Q: What chemical problem does this site pose for a binder?

A: The target is an acylphosphatase from Alphaproteobacteria. The site is mostly helical, with acidic side chains lying beside aromatic and small nonpolar ones, so a binder must cover greasy surface without stranding carboxylates away from water or polar partners. All the structures and outcomes here are computed, not measured.

Q: The binder is a nanobody, numbered sequentially along its chain rather than by an antibody scheme.

Target: MSVRVIVRGHVQGVGFRAWTAATARSYQLSGWVRNRSDGTVEAIFHGDKDDVSAMLEACEDGPLAARVQAIDTETIDSGQIEPGFRQKPTLMTA

Starting binder: DVQLVESGGGLVQPGGSLRLSCAASESIDGIHTMAWYRQGPGEQRELVAVIFRGGRTYYADSVKGRFTISRDNAKNMVYLLMSNLRPEDTAVYYCNRINREPWGQGTQVTVSS

In silico complex, binder last:
Amino acid sequence: MSVRVIVRGHVQGVGFRAWTAATARSYQLSGWVRNRSDGTVEAIFHGDKDDVSAMLEACEDGPLAARVQAIDTETIDSGQIEPGFRQKPTLMTA
Amino acid sequence: DVQLVESGGGLVQPGGSLRLSCAASESIDGIHTMAWYRQGPGEQRELVAVIFRGGRTYYADSVKGRFTISRDNAKNMVYLLMSNLRPEDTAVYYCNRINREPWGQGTQVTVSS
């Protein structure tokens, strides 16, 4: 199962990406996480359906300093998701 | 932030049972996610079990069917009931809100014949 996630709120500059990577690895998920220049955090989670679901619920909390206001989720095709979980550079949205 | 203090660890024979406790310094009613982790000798800390506010639970494959996580919001407690313990369950067990610093002291569980 593969999902694309957009996390909205006070979610940048609070350790959200590092927290996401560590937590996703605890759930044995593949994918990546990055900031977007519009202030959101984008992630891809790929793995077992139950593991992905648990990760999404964990994202409602996030790290201590985060305030998550909304999480947009979209099921996607898993065709380009490499094994492992990584942090990616900020996506500049023009 | 909420302080979390683990207790209830000890030495137990294979096949035995233990109940770990996690005492919170403040109300946990508003806390969505509570979890147990463990770290064995020379190993990385690994997720063991999670309980969400709605009562949904999650378990690592290595402990499914043997461990039960629960929470008592009135007492500000989270529990891990461990049954049919094995030597590979030997570890320091930590209560946490999912990868949030700081980590507590943990409670040692040793399973040895």
């Amino acid at each position: 199962m593969s999902v694309r996630v957009i996390v909205r709120g006070h979610v940048q500059g609070v350790g959200f990406r590092a927290w996401t990577a560590a937590t996703a690895r605890s759930y044995q998920l593949s994918g990546w996480v990055r900031n977007r220049s519009d202030g959101t955090v984008e992630a891809i989670f790929h793995g077992d359906k139950d593991d992905v679901s648990a990760m999404l619920e964990a994202c409602e909390d996030g790290p201590l300093a985060a305030r998550v206001q909304a999480i947009d989720t979209e099921t996607i095709d898993s065709g380009q998701i490499e094994p492992g979980f990584r942090q990616k550079p900020t996506l500049m949205t023009a | 932030d909420v302080q979390l203090v683990e207790s209830g660890g000890g030495l137990v024979q294979p096949g035995g049972s233990l109940r770990l406790s996690c005492a919170a310094s403040e109300s946990i009613d508003g806390i969505h996610t509570m979890a147990w982790y463990r770290q064995g000798p020379g190993e990385q800390r690994e997720l063991v079990a999670v309980i969400f506010r709605g009562g949904r639970t999650y378990y690592a494959d290595s402990v499914k069917g043997r461990f039960t996580i629960s929470r008592d919001n009135a007492k500000n407690m989270v529990y891990l009931l461990m049954s049919n313990l094995r030597p590979e369950d030997t570890a320091v067990y930590y209560c946490n809100r999912i990868n949030r610093e700081p980590w507590g002291q943990g409670t040692q569980v040793t399973v040895s014949s």

Each step mutates the parent sequence, meaning the best design so far. Is T33N/R53K/G54R predicted to enhance binding?

A: Yes, greatly. In CDR1, N33 hydrogen-bonds to target D61, as threonine did, though without the backbone bond. In CDR2, positions 53 and 54 had no steady contact; now K53 forms a salt bridge with target D61, and R54 with target E60. This step alone cannot divide the credit. All three mutations enter the parent sequence.

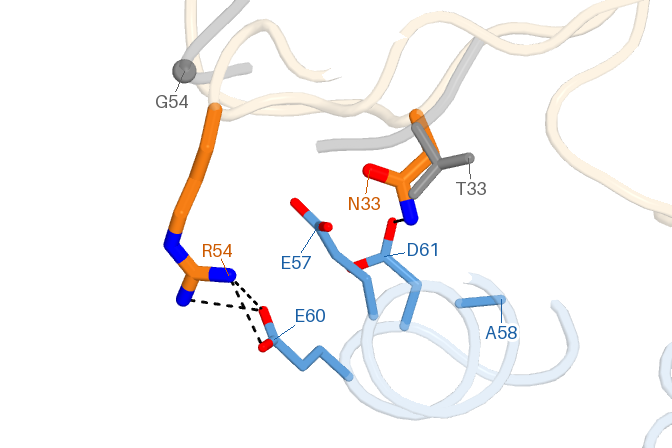
T33N and G54R near target E57, A58, E60 and D61, with old side chains gray, new ones orange and target residues blue. Throughout, dashed lines are the polar contacts of just the one model drawn; the discussion ignores those that don't recur across predictions.

Q: Is predicted binding diminished in the I98M variant?

A: Yes, diminished. In CDR3, M98 keeps isoleucine's backbone hydrogen bond to target W19 and also reaches target Y27 and A58. The added contacts don't explain the loss, though ordering a flexible methionine may carry a cost. I98 stays.

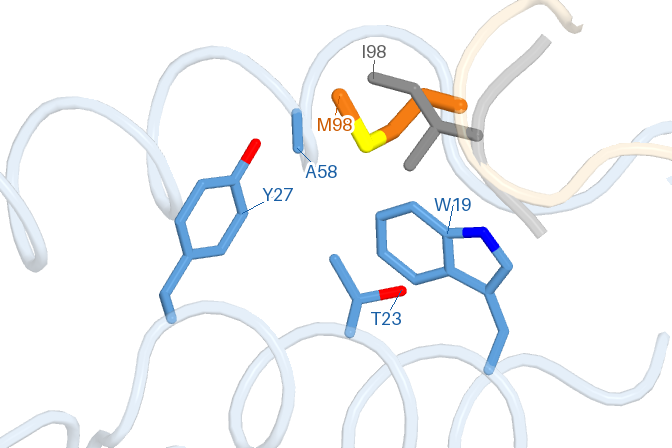
I98M with target W19, T23, Y27 and A58.

Q: If R56A went into the binder, would the modelled complex be more or less stable?

A: Less stable. R56, in CDR2, forms a salt bridge with target E57 and hydrogen-bonds to target S53 and the backbone of D50. Alanine only grazes E57. New contacts elsewhere apparently cannot replace that network, so arginine stays.

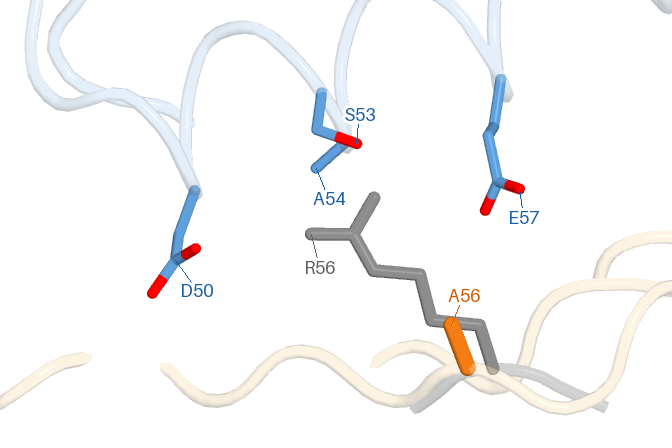
R56A with target D50, S53, A54 and E57.

Q: What is the predicted impact of F52Y/R56L/E101W on binding strength?

A: It falls sharply, and the binder cannot be placed reliably. In the parent sequence, F52 of CDR2 lies against target A54, E57 and A58, while E101 of CDR3 skims target L64. Leucine cannot supply R56's polar bonds, but the added hydroxyl or the bulky tryptophan could also be responsible.

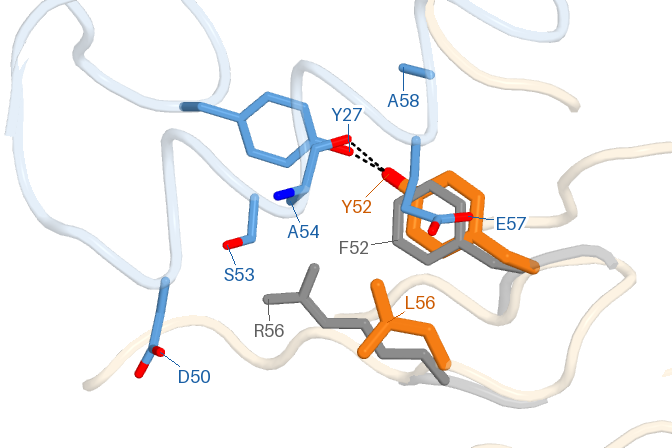
F52Y and R56L with target Y27, D50, S53, A54, E57 and A58.

Q: Does N33A/R100H enhance predicted binding?

A: No, it reduces it greatly, leaving no trustworthy arrangement of the complex. Alanine lacks the amide that bonds to target D61. Histidine is shorter than R100, which reaches from CDR3 to the backbone of target D61 and G62 and rests against L64. Either change could matter.

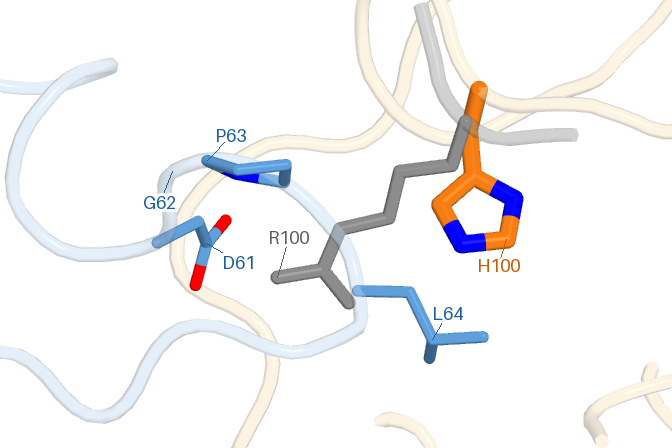
R100H with target D61, G62, P63 and L64.

Q: Is binding expected to be diminished in K53T/N99H/E101I?

A: Yes, severely. T53 loses the salt bridge to target D61. In CDR3, H99 trades asparagine's hydrogen bond to target T23 for one to S26 and leans on A22 and T23. I101 stays at the fringe of target L64. The binder's F52 and R56 also lose contacts, so the cause may be spread out.

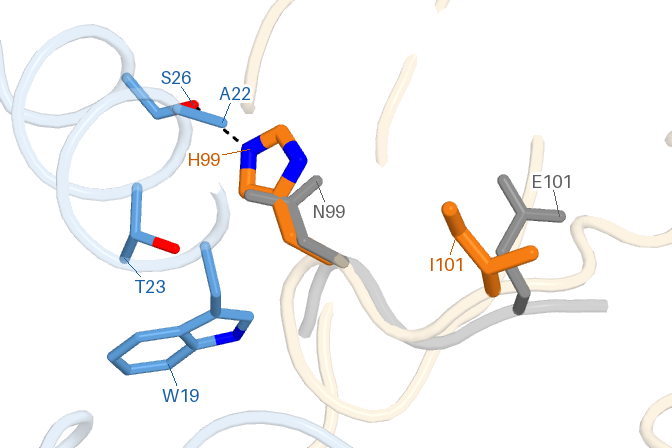
N99H and E101I with target W19, A22, T23 and S26.

Q: With K53R/R54G, would the predicted complex be more or less stable?

A: About equally stable, so the parent sequence stands. Both positions revert to their starting residues and lose their salt bridges to target D61 and E60. Only T33N now separates this variant from the start, which suggests it supplied most of the first gain. Those bridges may add little because water competes well for exposed charges.

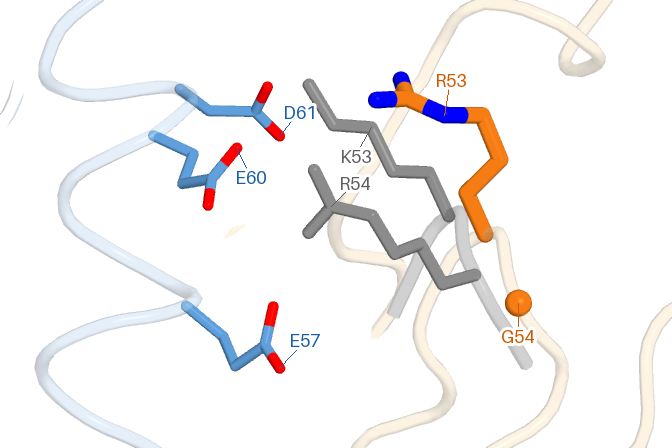
K53R and R54G with target E57, E60 and D61.

Q: How does N33L affect computed binding strength?

A: It decreases greatly, and the binder's position becomes uncertain. Leucine is close to asparagine in size and shape, but its side chain cannot hydrogen-bond to target D61. That points to polarity as something this position needs.

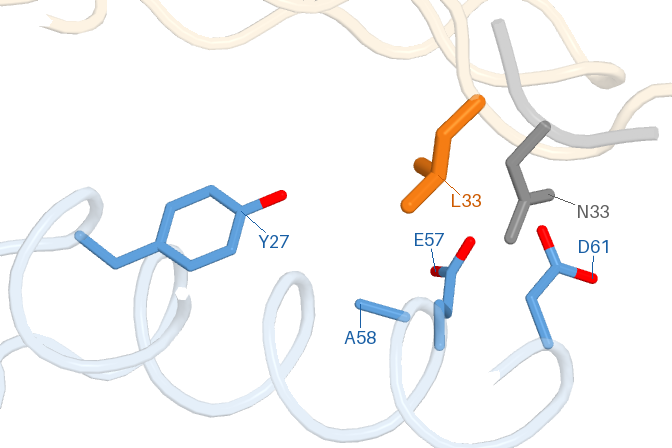
N33L with target Y27, E57, A58 and D61.

Q: Is N33R/R56Y predicted to enhance binding?

A: No, it reduces it greatly, and no dependable binding geometry emerges. Arginine could in principle pair with target D61, but may be too long for asparagine's place. Tyrosine meanwhile removes the charge facing target E57. The effects cannot be separated.

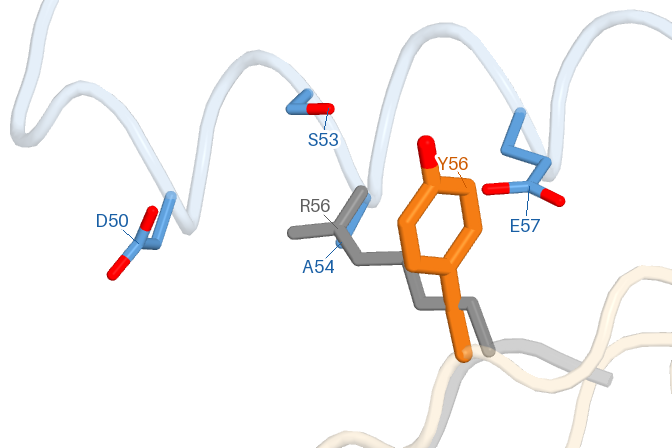
R56Y, with the variant laid onto the parent sequence's pose, beside target D50, S53, A54 and E57.

Q: Is modelled binding diminished in R56Y/R100D?

A: Yes, diminished. Y56 rests against target E57 but makes none of arginine's polar bonds. D100 loses the hydrogen bonds to the backbone of target D61 and G62 and hardly meets L64. Together they also make the binder more negative against an acidic surface, which is probably unfavorable.

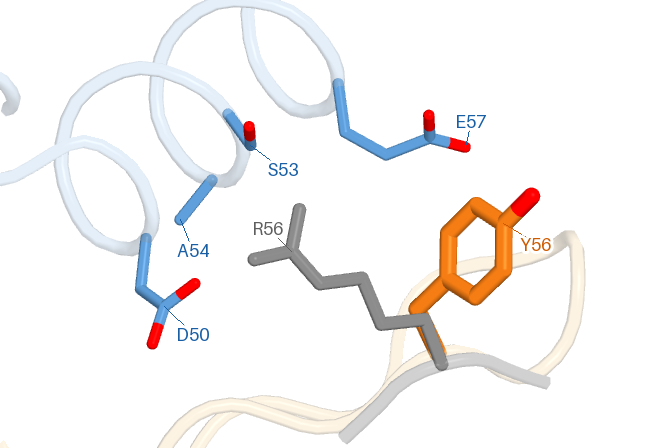
R56Y with target D50, S53, A54 and E57.

Q: Would Y58W/R100N make the predicted complex more or less stable?

A: More stable. In CDR2, W58 keeps tyrosine's contacts with target Y27 and A54 and still hydrogen-bonds to D51; its broader ring may cover this patch better. N100 gives up arginine's bonds to the target backbone and only brushes L64. CDR1 also rearranges: the binder's H32 bonds to target D61, while N33 bonds to the backbone of target E57 and, through its own backbone, to D61. Neither mutation is isolated, and both join the parent sequence.

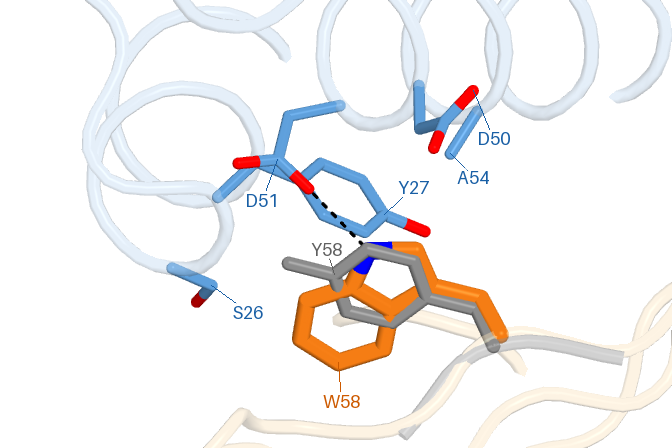
Y58W with target S26, Y27, D50, D51 and A54.

Q: What does R97E/I98Y do to predicted binding strength?

A: It drops steeply, with no credible placement of the binder. R97, in CDR3, forms a salt bridge with target D61 and touches L64, so glutamate would probably be repelled. Tyrosine may also crowd the space I98 occupies among target W19, T23 and A58.

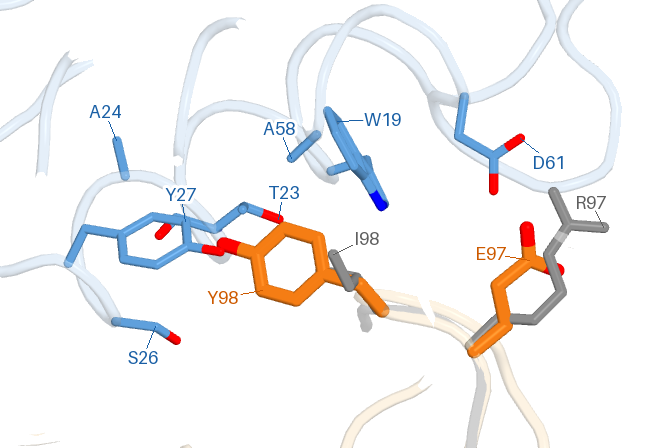
I98Y and R97E, with the variant laid onto the parent sequence's pose, beside target W19, T23, A24, S26, Y27, A58 and D61.

Q: Does N33L enhance predicted binding in the current parent sequence?

A: No, it again reduces it greatly. This time there is a structure to read: L33 touches target A58 and D61 and keeps its backbone bond to D61, but loses the hydrogen bond to the backbone of E57. The binder's H32 and R54 lose their polar links to target D61 and E60. Nonpolar contact seems a poor substitute here.

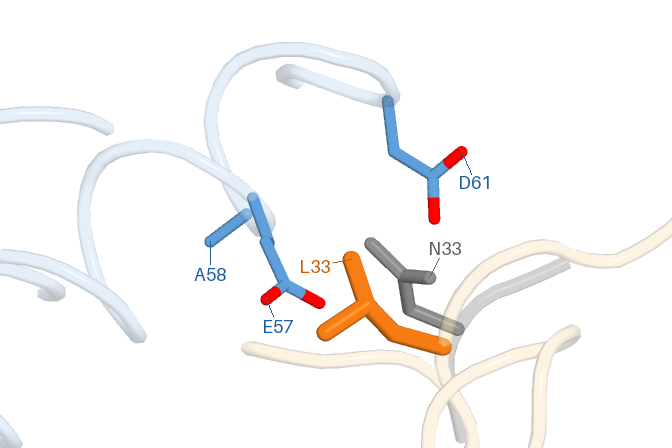
N33L with target E57, A58 and D61.

Q: Is computed binding diminished in the I98L variant?

A: No, it is enhanced. L98 keeps the backbone bond to target W19 and the contact with A58, though it no longer nestles against W19 and T23. Elsewhere, N33 regains its side-chain bond to target D61 as other CDR1 bonds lapse, K53 settles against D61, and N100 reaches target P63. Moving the branch point may let the loops seat better. L98 is carried forward.

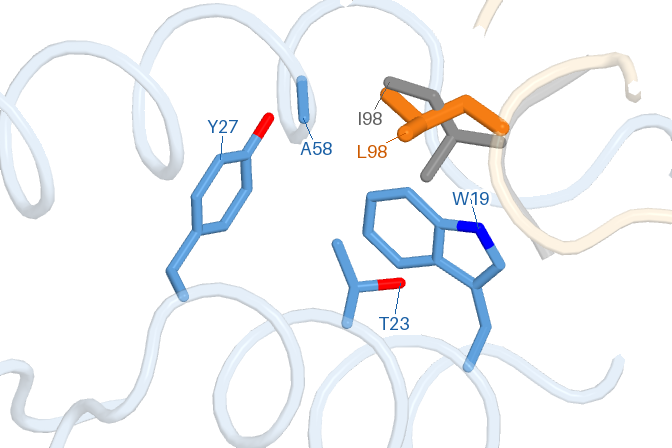
I98L with target W19, T23, Y27 and A58.

Q: If N33D/V50P/N100V went in, would the modelled complex be more or less stable?

A: Much less stable. D33 has a backbone bond to target D61 but sets a like charge beside it. P50 presses on target Y27, which valine scarcely reached, yet may distort the strand leading into CDR2. V100 still touches target L64 but loses asparagine's bond to its backbone and the contact with P63. Repulsion is plausible, though not isolated.

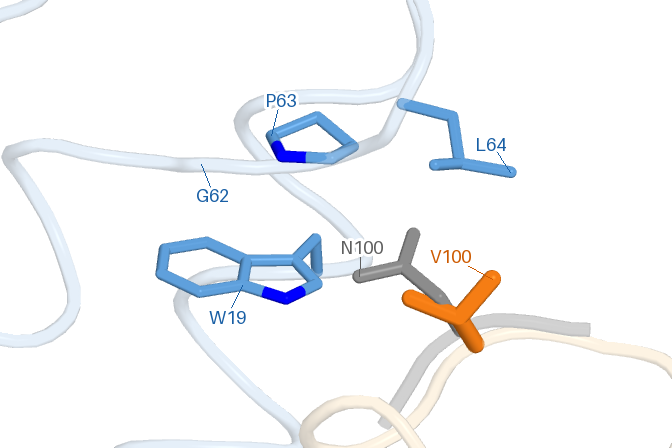
N100V with target W19, G62, P63 and L64.

Q: What impact is L98W expected to have on binding strength?

A: It decreases greatly. W98 retains the backbone bond to target W19 and the contact with A58, while the binder's N100 loses target P63. That small change hardly explains so large a drop; the ring may be too bulky to sit comfortably.

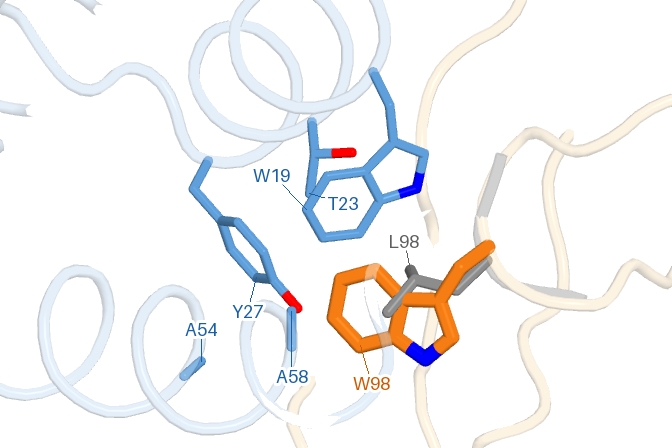
L98W with target W19, T23, Y27, A54 and A58.

Q: Does N99R/N100R enhance predicted binding?

A: No, it reduces it greatly. R99 leans on target A22, which asparagine only skirted. R100 bonds to the backbone of target G62 instead of L64 and loses P63. The binder's R56 also loses its hydrogen bonds to target S53. Neither new arginine finds a salt bridge, so extra positive charge alone does not appear to help.

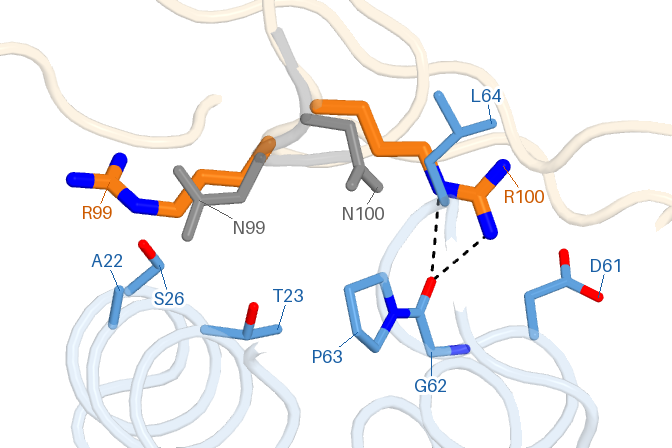
N100R and N99R with target A22, T23, S26, D61, G62, P63 and L64.

Q: Which design is best overall?

A: The one carrying T33N/R53K/G54R/Y58W/I98L/R100N. It is predicted to bind far better than the start, with a confidently modelled interface.

Final binder: DVQLVESGGGLVQPGGSLRLSCAASESIDGIHNMAWYRQGPGEQRELVAVIFKRGRTWYADSVKGRFTISRDNAKNMVYLLMSNLRPEDTAVYYCNRLNNEPWGQGTQVTVSS

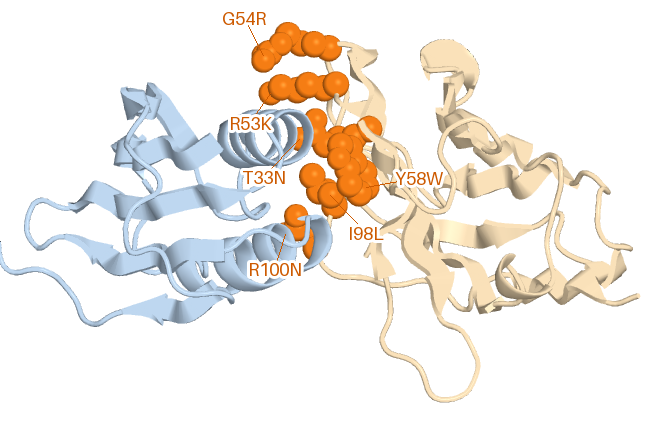
The whole final complex, with the target pale blue, the binder pale orange and side chains that differ from the start as orange spheres.

Q: What does this target want from a binder?

A: The predictions favor a compact, neutral hydrogen-bonding side chain at binder position 33, asparagine facing target D61, and arginine at 56, tying together target D50, S53 and E57. K53 and R54 complement the acidic helix but seem dispensable.

At 98 they favor leucine against target A58, over isoleucine and especially tryptophan; methionine also falls short of isoleucine. The binder's L47, F52 and W58 cover target S26, Y27, A54 and A58, with W58 also bonding to D51, while N100 meets the target's P63 and L64 loop. W58 and N100 are supported only as a pair.

The clearest things to avoid are leucine at 33, a large ring at 98 and stripping away R56's side chain. Acidic residues near target D61 also look unfavorable, though they appear only alongside other mutations.